Scientist: The target is an AraC family helix-turn-helix regulatory protein from Collimonas pratensis: MQRQLSESREIFSDLVNHARRDLAVRYMENPNFSLGRVAVLLGYSMPSSFTRWFKAEFGESPAIWRKAHMKQQHHNTAGSGGGLP

The starting nanobody, numbered sequentially rather than by an antibody scheme, is: QVQLVESGGGLVQAGGSLRLSCAASGFTVSSGTMHWYRQAPGKEREWVAAITSIGGWTHYADSVKGRFTISRDNAKNTVYLQMNSLKPEDTAVYYCNVKRNYVDGSIDDYWGQGTQVTVSS

In silico complex, binder last:
């Protein structure tokens, strides 16, 4: 009984997070999107909520991860990829 | 229900290699992000590496970049950490970890019991 409700919560969250991980990477690849804008596009009203989620899913803060993983990693400049707003 | 069991630790000379394994049950390693952490004596636990479910993106702490490689084998439901060019400062207990983010904002945190890696000079 309780197991069915718990399993549904897990399955739903896994589906949402699968989509969010994919979208987060795609949005961060756009150098015109600030990290604050990425958070809003992913449905986060508070930057701290996005940062907490991102660290759990990717291991590092969004700013550090983006700097390491933008497709121009060898040419990544600090000007566009700074911290959240 | 989620269980993570690390293995493959041991004693190795500096410059050597080890491959750690994390066998998962109650969680499918391809459906979420898997992490490795380590804790040296007298230090706080530090993040080492992650592999995401999407695209298999990997990310590493600067201290291990170029030397460590995280990977997963979906058929065995297992995540690996290949550690090359080991240094004495890599001596630590290594932990496999998964975090489950729920839509309501809560996070469940699952840890293995750890495996000791000792690198002698």
């Amino acid at each position: 009984m309780q197991r069915q409700l718990s399993e549904s919560r897990e399955i739903f969250s896994d589906l949402v997070n699968h989509a969010r991980r994919d979208l987060a990477v795609r949005y961060m690849e756009n150098p015109n999107f600030s990290l604050g804008r990425v958070a809003v596009l992913l449905g986060y009203s508070m930057p701290s909520s996005f940062t907490r989620w991102f660290k759990a899913e990717f291991g590092e803060s969004p700013a550090i991860w983006r700097k390491a993983h933008m497709k121009q990693q060898h040419h990544n400049t600090a000007g566009s990829g700074g911290g959240l707003p | 229900q989620v269980q993570l069991v690390e293995s493959g630790g041991g004693l190795v000379q500096a410059g050597g290699s080890l491959r750690l394994s994390c066998a998962a049950s109650g969680f499918t390693v391809s459906s979420g992000t898997m992490h490795w952490y380590r804790q040296a004596p007298g230090k706080e636990r530090e993040w080492v590496a992650a592999i995401t479910s999407i695209g298999g993106w990997t990310h590493y702490a600067d201290s291990v970049k170029g030397r460590f490689t995280i990977s997963r084998d979906n058929a065995k439901n297992t995540v690996y950490l290949q550690m090359n060019s080991l240094k004495p400062e890599d001596t630590a207990v290594y932990y496999c970890n998964v975090k489950r983010n729920y839509v309501d904002g809560s996070i469940d945190d699952y840890w293995g019991q750890g495996t000791q890696v000792t690198v002698s000079s």

Colleague: All the structures and outcomes here are computed predictions, untested by experiment.

Scientist: The first step changes the nanobody's glycine 32 to asparagine, serine 53 to glycine and tyrosine 102 to glutamine. Gly32 grazes target Arg21, Ser53 hydrogen-bonds to it, and Tyr102 in CDR3 rests against target Arg9, Glu10 and Ser13. What happens?

Colleague: The design ranks lower, so the starting sequence remains our reference, the best so far. No reliable binding arrangement emerges. Losing a hydroxyl and an aromatic ring could both matter, but the replacements can't be judged separately.

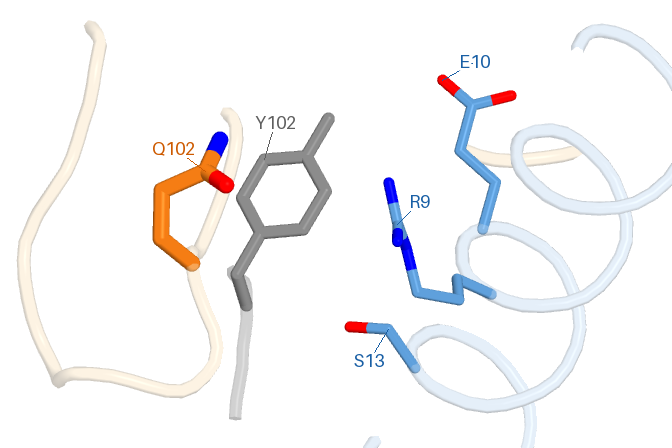
Tyrosine 102 to glutamine beside target Arg9, Glu10 and Ser13, with the old side chain gray, the new one orange and target residues blue. Dashes in these pictures mark polar contacts in a single prediction; the discussion ignores those that don't recur across predictions.

Scientist: What about threonine 28 to histidine, threonine 52 to serine and tryptophan 57 to tyrosine? Thr28 in CDR1 has no lasting contact. In CDR2, Thr52 touches target Phe58, and Trp57 lies against target Trp65 and His69.

Colleague: Predicted affinity is higher, and all three carry forward. The nanobody shifts: Ser52 meets target Arg21, Tyr57 only brushes the target, and His28 stays free. Binder Ile54 and Arg100 gain packing against target Asp14 and Glu10 respectively, while three hydrogen bonds disappear. Smaller CDR2 side chains may allow a better overall fit.

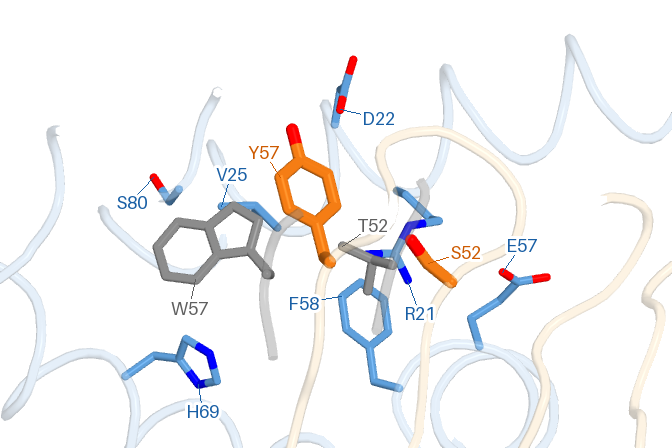
Tryptophan 57 to tyrosine and threonine 52 to serine, with target Arg21, Asp22, Phe58 and His69.

Scientist: Next come tyrosine 57 to glycine and asparagine 101 to threonine. Tyr57 skims target Arg21, Asp22 and Ser80. Asn101 in CDR3 hydrogen-bonds with target Asn17, Trp53 and Glu57, and also leans on that tryptophan.

Colleague: The modelled interface improves, making this the reference. Gly57 has no steady partner. Thr101 loses the bond to target Trp53's backbone, keeps the other contacts and adds a bond to Asn17, while binder Ser53 regains target Arg21. Threonine's compact, polar side chain may suit this spot, though the credit can't be divided.

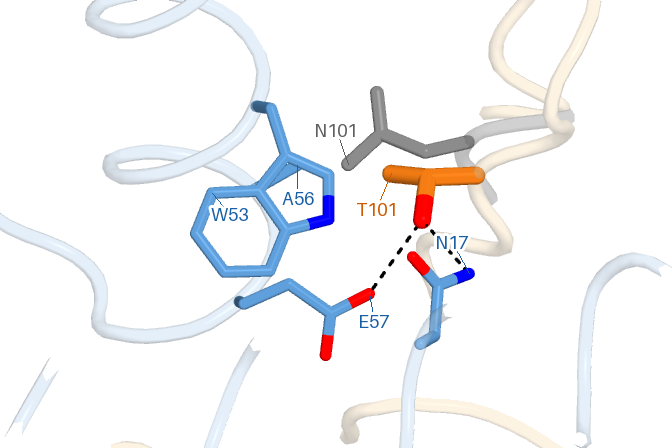
Asparagine 101 to threonine, with target Asn17, Trp53 and Glu57.

Scientist: Suppose we change alanine 50 to glutamine, serine 52 to phenylalanine and tyrosine 102 to tryptophan. Ala50 just reaches target Phe58, Ser52 sits against target Arg21, and Tyr102 covers target Arg9 and Glu10.

Colleague: That is expected to be a much weaker binder, and we keep the reference. It can't be placed with confidence. All three side chains grow, so crowding is plausible.

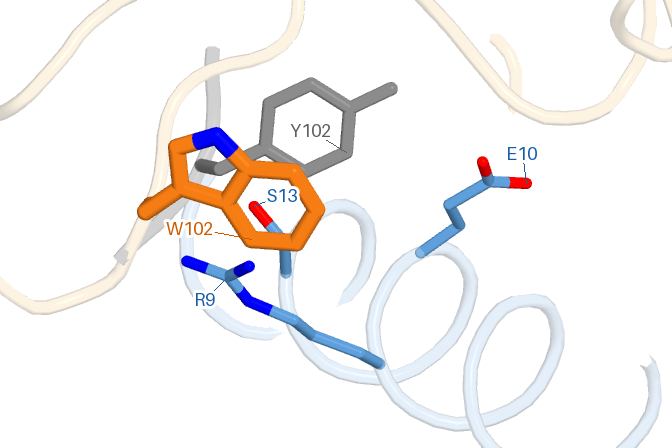
Tyrosine 102 to tryptophan, with target Arg9, Glu10 and Ser13.

Scientist: Within CDR3, take lysine 99 to tyrosine, threonine 101 to arginine and isoleucine 107 to tryptophan. Lys99 touches target Ala56 and Ile107 target Arg52, while Thr101 contacts target Asn17, Trp53 and Glu57.

Colleague: Predicted affinity is far lower, so none is kept. There is no dependable pose to inspect. I suspect this loop lies too close to the target's helices for so much bulk.

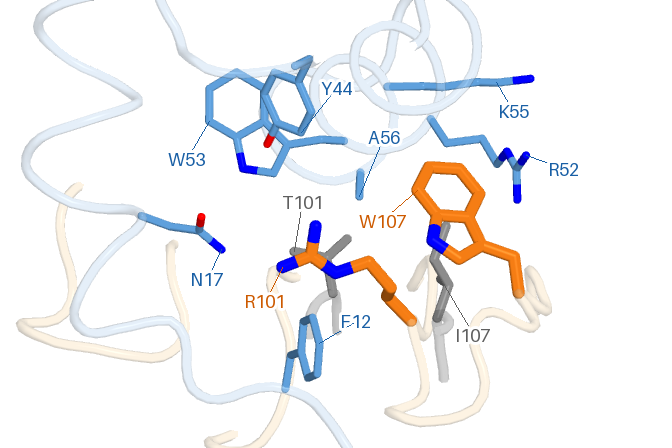
Threonine 101 to arginine and isoleucine 107 to tryptophan, with target Asn17, Arg52, Trp53 and Ala56.

Scientist: And serine 106 to threonine alone? The serine, in CDR3, hydrogen-bonds to target Arg9.

Colleague: It ranks about level, and the reference stands. Thr106 only grazes the arginine, while binder Ile107 picks up target Ala56. Either the bond is worth little or the new packing offsets it.

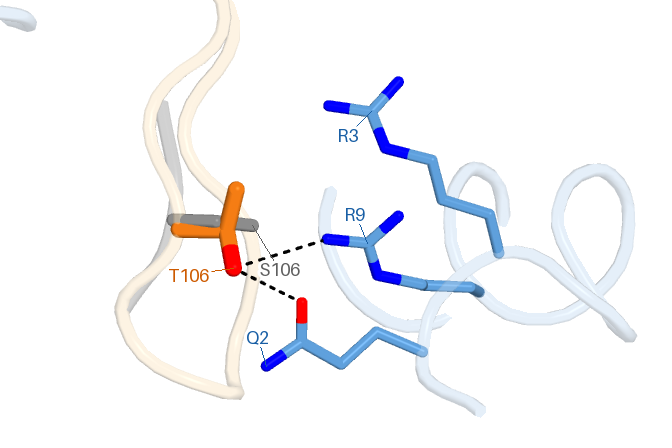
Serine 106 to threonine, with target Gln2, Arg3 and Arg9.

Scientist: How about tyrosine 102 to serine with serine 106 to glutamine? Both contact target Arg9, and the tyrosine also meets target Glu10.

Colleague: The modelled interface deteriorates sharply, and both are dropped. The nanobody finds no convincing position. Serine can't supply the ring's broad surface, which may explain it, though Gln106 could contribute.

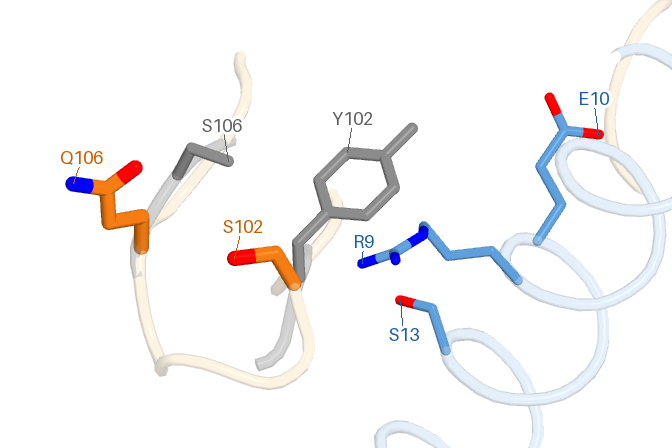
Tyrosine 102 to serine and serine 106 to glutamine, with target Arg9, Glu10 and Ser13.

Scientist: In CDR1, consider valine 29 to serine and serine 31 to glycine. Val29 has no steady partner, and Ser31 lightly touches target Asp14.

Colleague: This ranks higher and becomes the reference. Neither position gains a contact, and binder Ser53 loses its bond to target Arg21, so the contacts don't explain the gain. Smaller residues might help the loop settle.

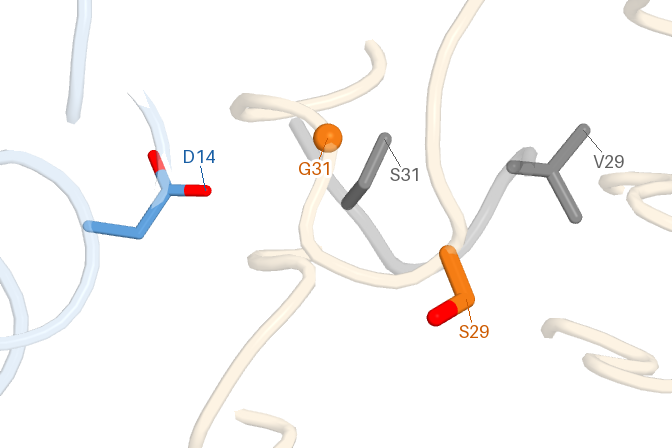
Serine 31 to glycine and valine 29 to serine, with target Asp14.

Scientist: Now glycine 57 to tyrosine, restoring an earlier residue. The glycine makes no consistent target contact.

Colleague: We expect a stronger binder, so Tyr57 joins the reference. It has no steady contact either, and binder Thr101 and Val103 lose hydrogen bonds, leaving the gain unexplained. It does hint that Thr101 drove the earlier paired improvement, although CDR1 has changed since.

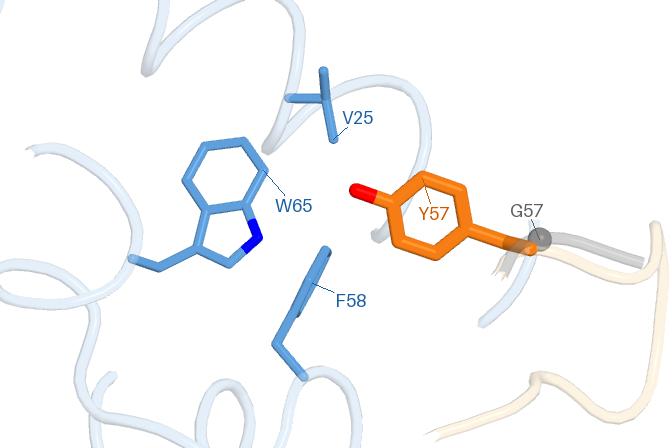
Glycine 57 to tyrosine, with target Val25, Phe58 and Trp65.

Scientist: What of serine 30 to arginine and isoleucine 54 to histidine? Ser30 now hydrogen-bonds to target Asp14. Ile54 nestles against target Asp14, Leu15 and His18, with its backbone bonded to Arg21.

Colleague: Predicted affinity is lower, and the reference holds. Arg30 finds no partner, His54 barely reaches target His18, and binder Arg100 loses its salt bridge to target Glu10. Binder Thr101 and Val103 recover their bonds, but that apparently can't offset the lost nonpolar packing and polar contacts.

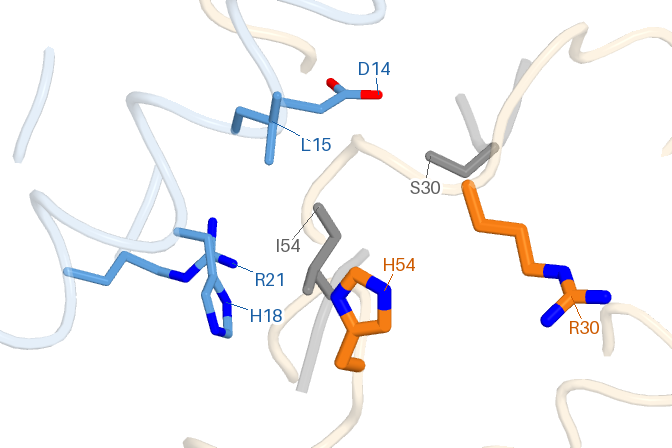
Isoleucine 54 to histidine and serine 30 to arginine, with target Asp14, Leu15, His18 and Arg21.

Scientist: Take arginine 100 to tyrosine by itself. This CDR3 arginine forms salt bridges with target Glu10 and Asp14.

Colleague: The design ranks far lower and is set aside. Tyr100 has no lasting contact, and binder Ser29 loses a bond it makes to target Glu10 in the reference. The two acids sit about one helical turn apart, and a long, positive side chain can reach both. A neutral ring probably can't substitute.

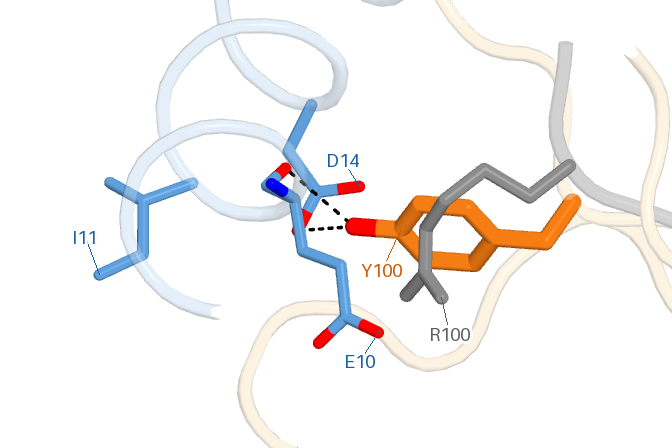
Arginine 100 to tyrosine, with target Glu10, Ile11 and Asp14.

Scientist: Then isoleucine 54 to tryptophan with tyrosine 102 to aspartate? Ile54 lies on target Asp14, Leu15 and His18, and Tyr102 on target Arg9, Glu10 and Ser13.

Colleague: A much weaker binder is predicted, so we keep neither. Trp54 packs on the same residues but loses the backbone bond to target Arg21. Asp102 forms a salt bridge with target Arg9 and a hydrogen bond with Ser13, while binder Ser30 and Ser106 lose their bonds. The new charge pair may not repay the missing ring, or tryptophan may fit poorly.

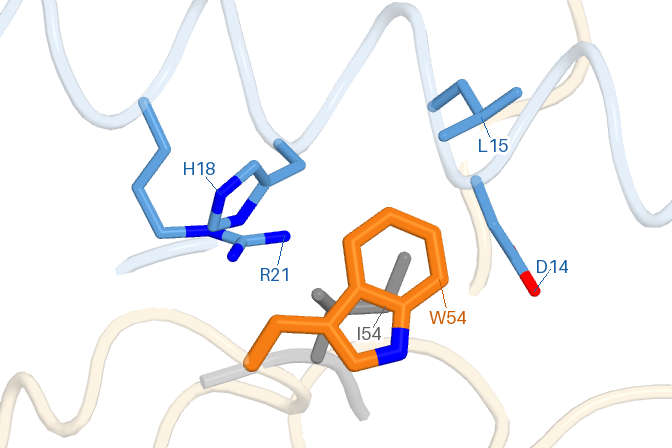
Isoleucine 54 to tryptophan, with target Asp14, Leu15, His18 and Arg21.

Scientist: What does tyrosine 57 to isoleucine do? The tyrosine has no stable hold on the target.

Colleague: Predicted affinity is essentially unchanged, and Tyr57 stays. Ile57 is equally unengaged. Perhaps a substantial side chain supports CDR2 better than glycine here, without needing to be aromatic.

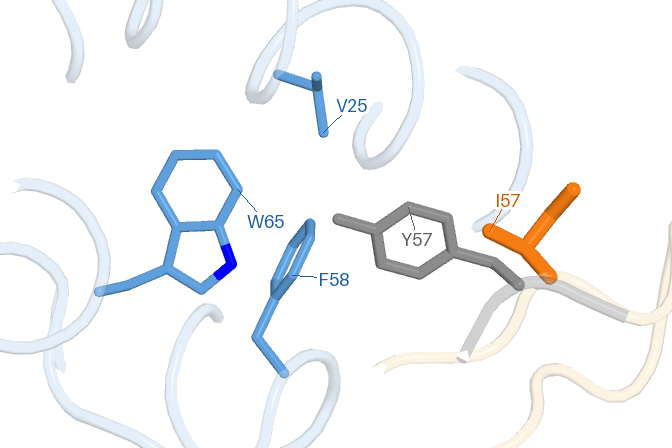
Tyrosine 57 to isoleucine, with target Val25, Phe58 and Trp65.

Scientist: And glycine 105 to leucine? Its backbone, in CDR3, hydrogen-bonds to target Arg52.

Colleague: The modelled interface holds about steady, so the reference is unchanged. Leu105 trades that bond for glancing contacts with target Tyr44, Ser49 and Arg52. Binder Ser29 and Tyr57 gain packing on target Ile11 and His18 respectively. There seems to be room, but little net benefit.

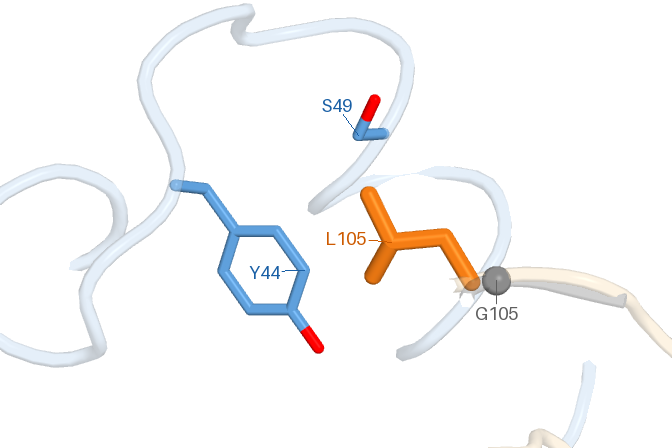
Glycine 105 to leucine, with target Tyr44 and Ser49.

Scientist: Consider arginine 100 to histidine with aspartate 104 to glutamine. Arg100 pairs with target Glu10 and Asp14, and Asp104 forms a salt bridge with target Arg9.

Colleague: Predicted affinity is much lower, and both are discarded. His100 still touches target Glu10 and hydrogen-bonds to Asp14, but Gln104 loses contact and all three salt bridges go. Mostly neutral groups seem poor substitutes on this charged helix, though Asp104's share is uncertain.

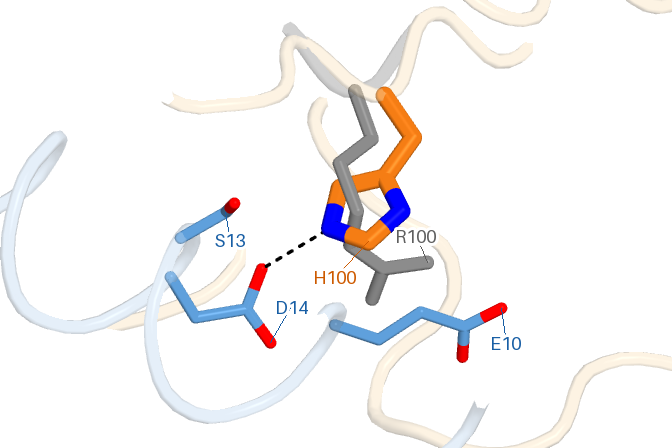
Arginine 100 to histidine, with target Glu10, Ser13 and Asp14.

Scientist: What about glycine 32 to valine, threonine 33 to phenylalanine and serine 106 to alanine? Gly32 brushes target Asp14, Thr33 packs against and hydrogen-bonds to target Glu57, and Ser106 bonds to target Arg9.

Colleague: It ranks far below the reference, which we retain. Val32 has no steady contact, Phe33 turns to target Arg21 and Phe58, and Ala106 only skims Arg9. Binder His28 and Ser29 lose their hold on target Glu7 and Glu10. Since losing the bond at 106 was tolerated before, I suspect the bulkier CDR1 and its missing hydroxyl.

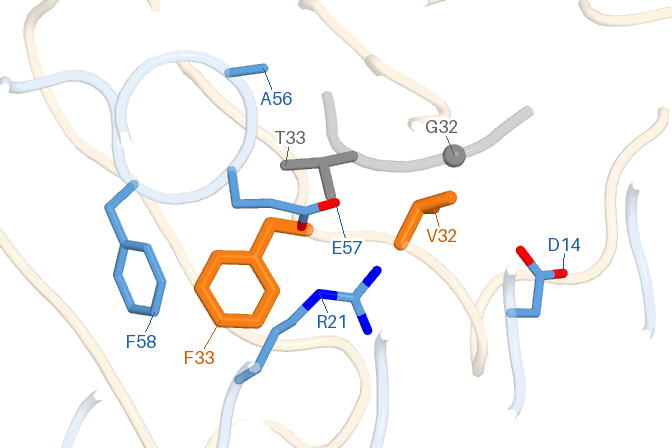
Threonine 33 to phenylalanine and glycine 32 to valine, with target Asp14, Arg21, Glu57 and Phe58.

Scientist: Which design comes out best overall?

Colleague: The one carrying His28, Ser29, Gly31, Ser52, Tyr57 and Thr101. It ranks far higher than the start, with moderate confidence in its predicted interface: QVQLVESGGGLVQAGGSLRLSCAASGFHSSGGTMHWYRQAPGKEREWVAAISSIGGYTHYADSVKGRFTISRDNAKNTVYLQMNSLKPEDTAVYYCNVKRTYVDGSIDDYWGQGTQVTVSS

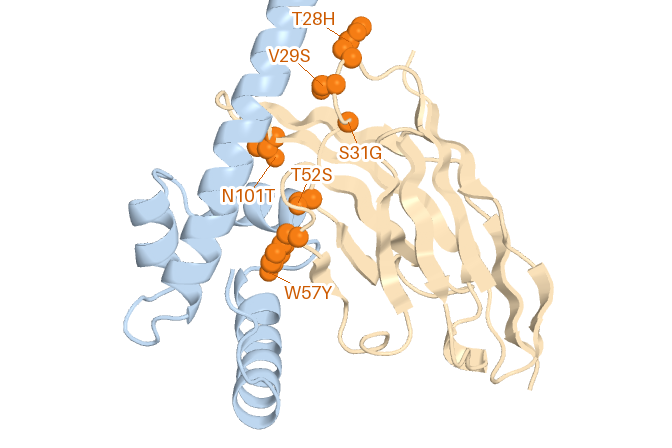
The final complex, with the target pale blue, the nanobody pale orange and side chains differing from the start as orange spheres.

Scientist: So what does this target want from a binder?

Colleague: The predictions favor matching the charges along its Arg9 to Arg21 helix. The clearest case is binder Arg100 facing target Glu10 and Asp14, with small hydroxyl residues at 29 and 30 bonding to those same acids. With less certainty, because their replacements came in groups, they favor binder Asp104 opposite target Arg9, Tyr102 lying along that helix, and nonpolar Ile54 against target Leu15 and His18.

Around target Trp53 and Glu57, they favor compact, polar threonines at binder positions 101 and 33. Binder positions 57, 105 and 106 tolerate some variation, though tyrosine is preferred to glycine at 57. They argue against removing the charge at 100, replacing Tyr102, or enlarging several close-fitting side chains at once. Extra hydrogen bonds alone are no guarantee of higher predicted affinity.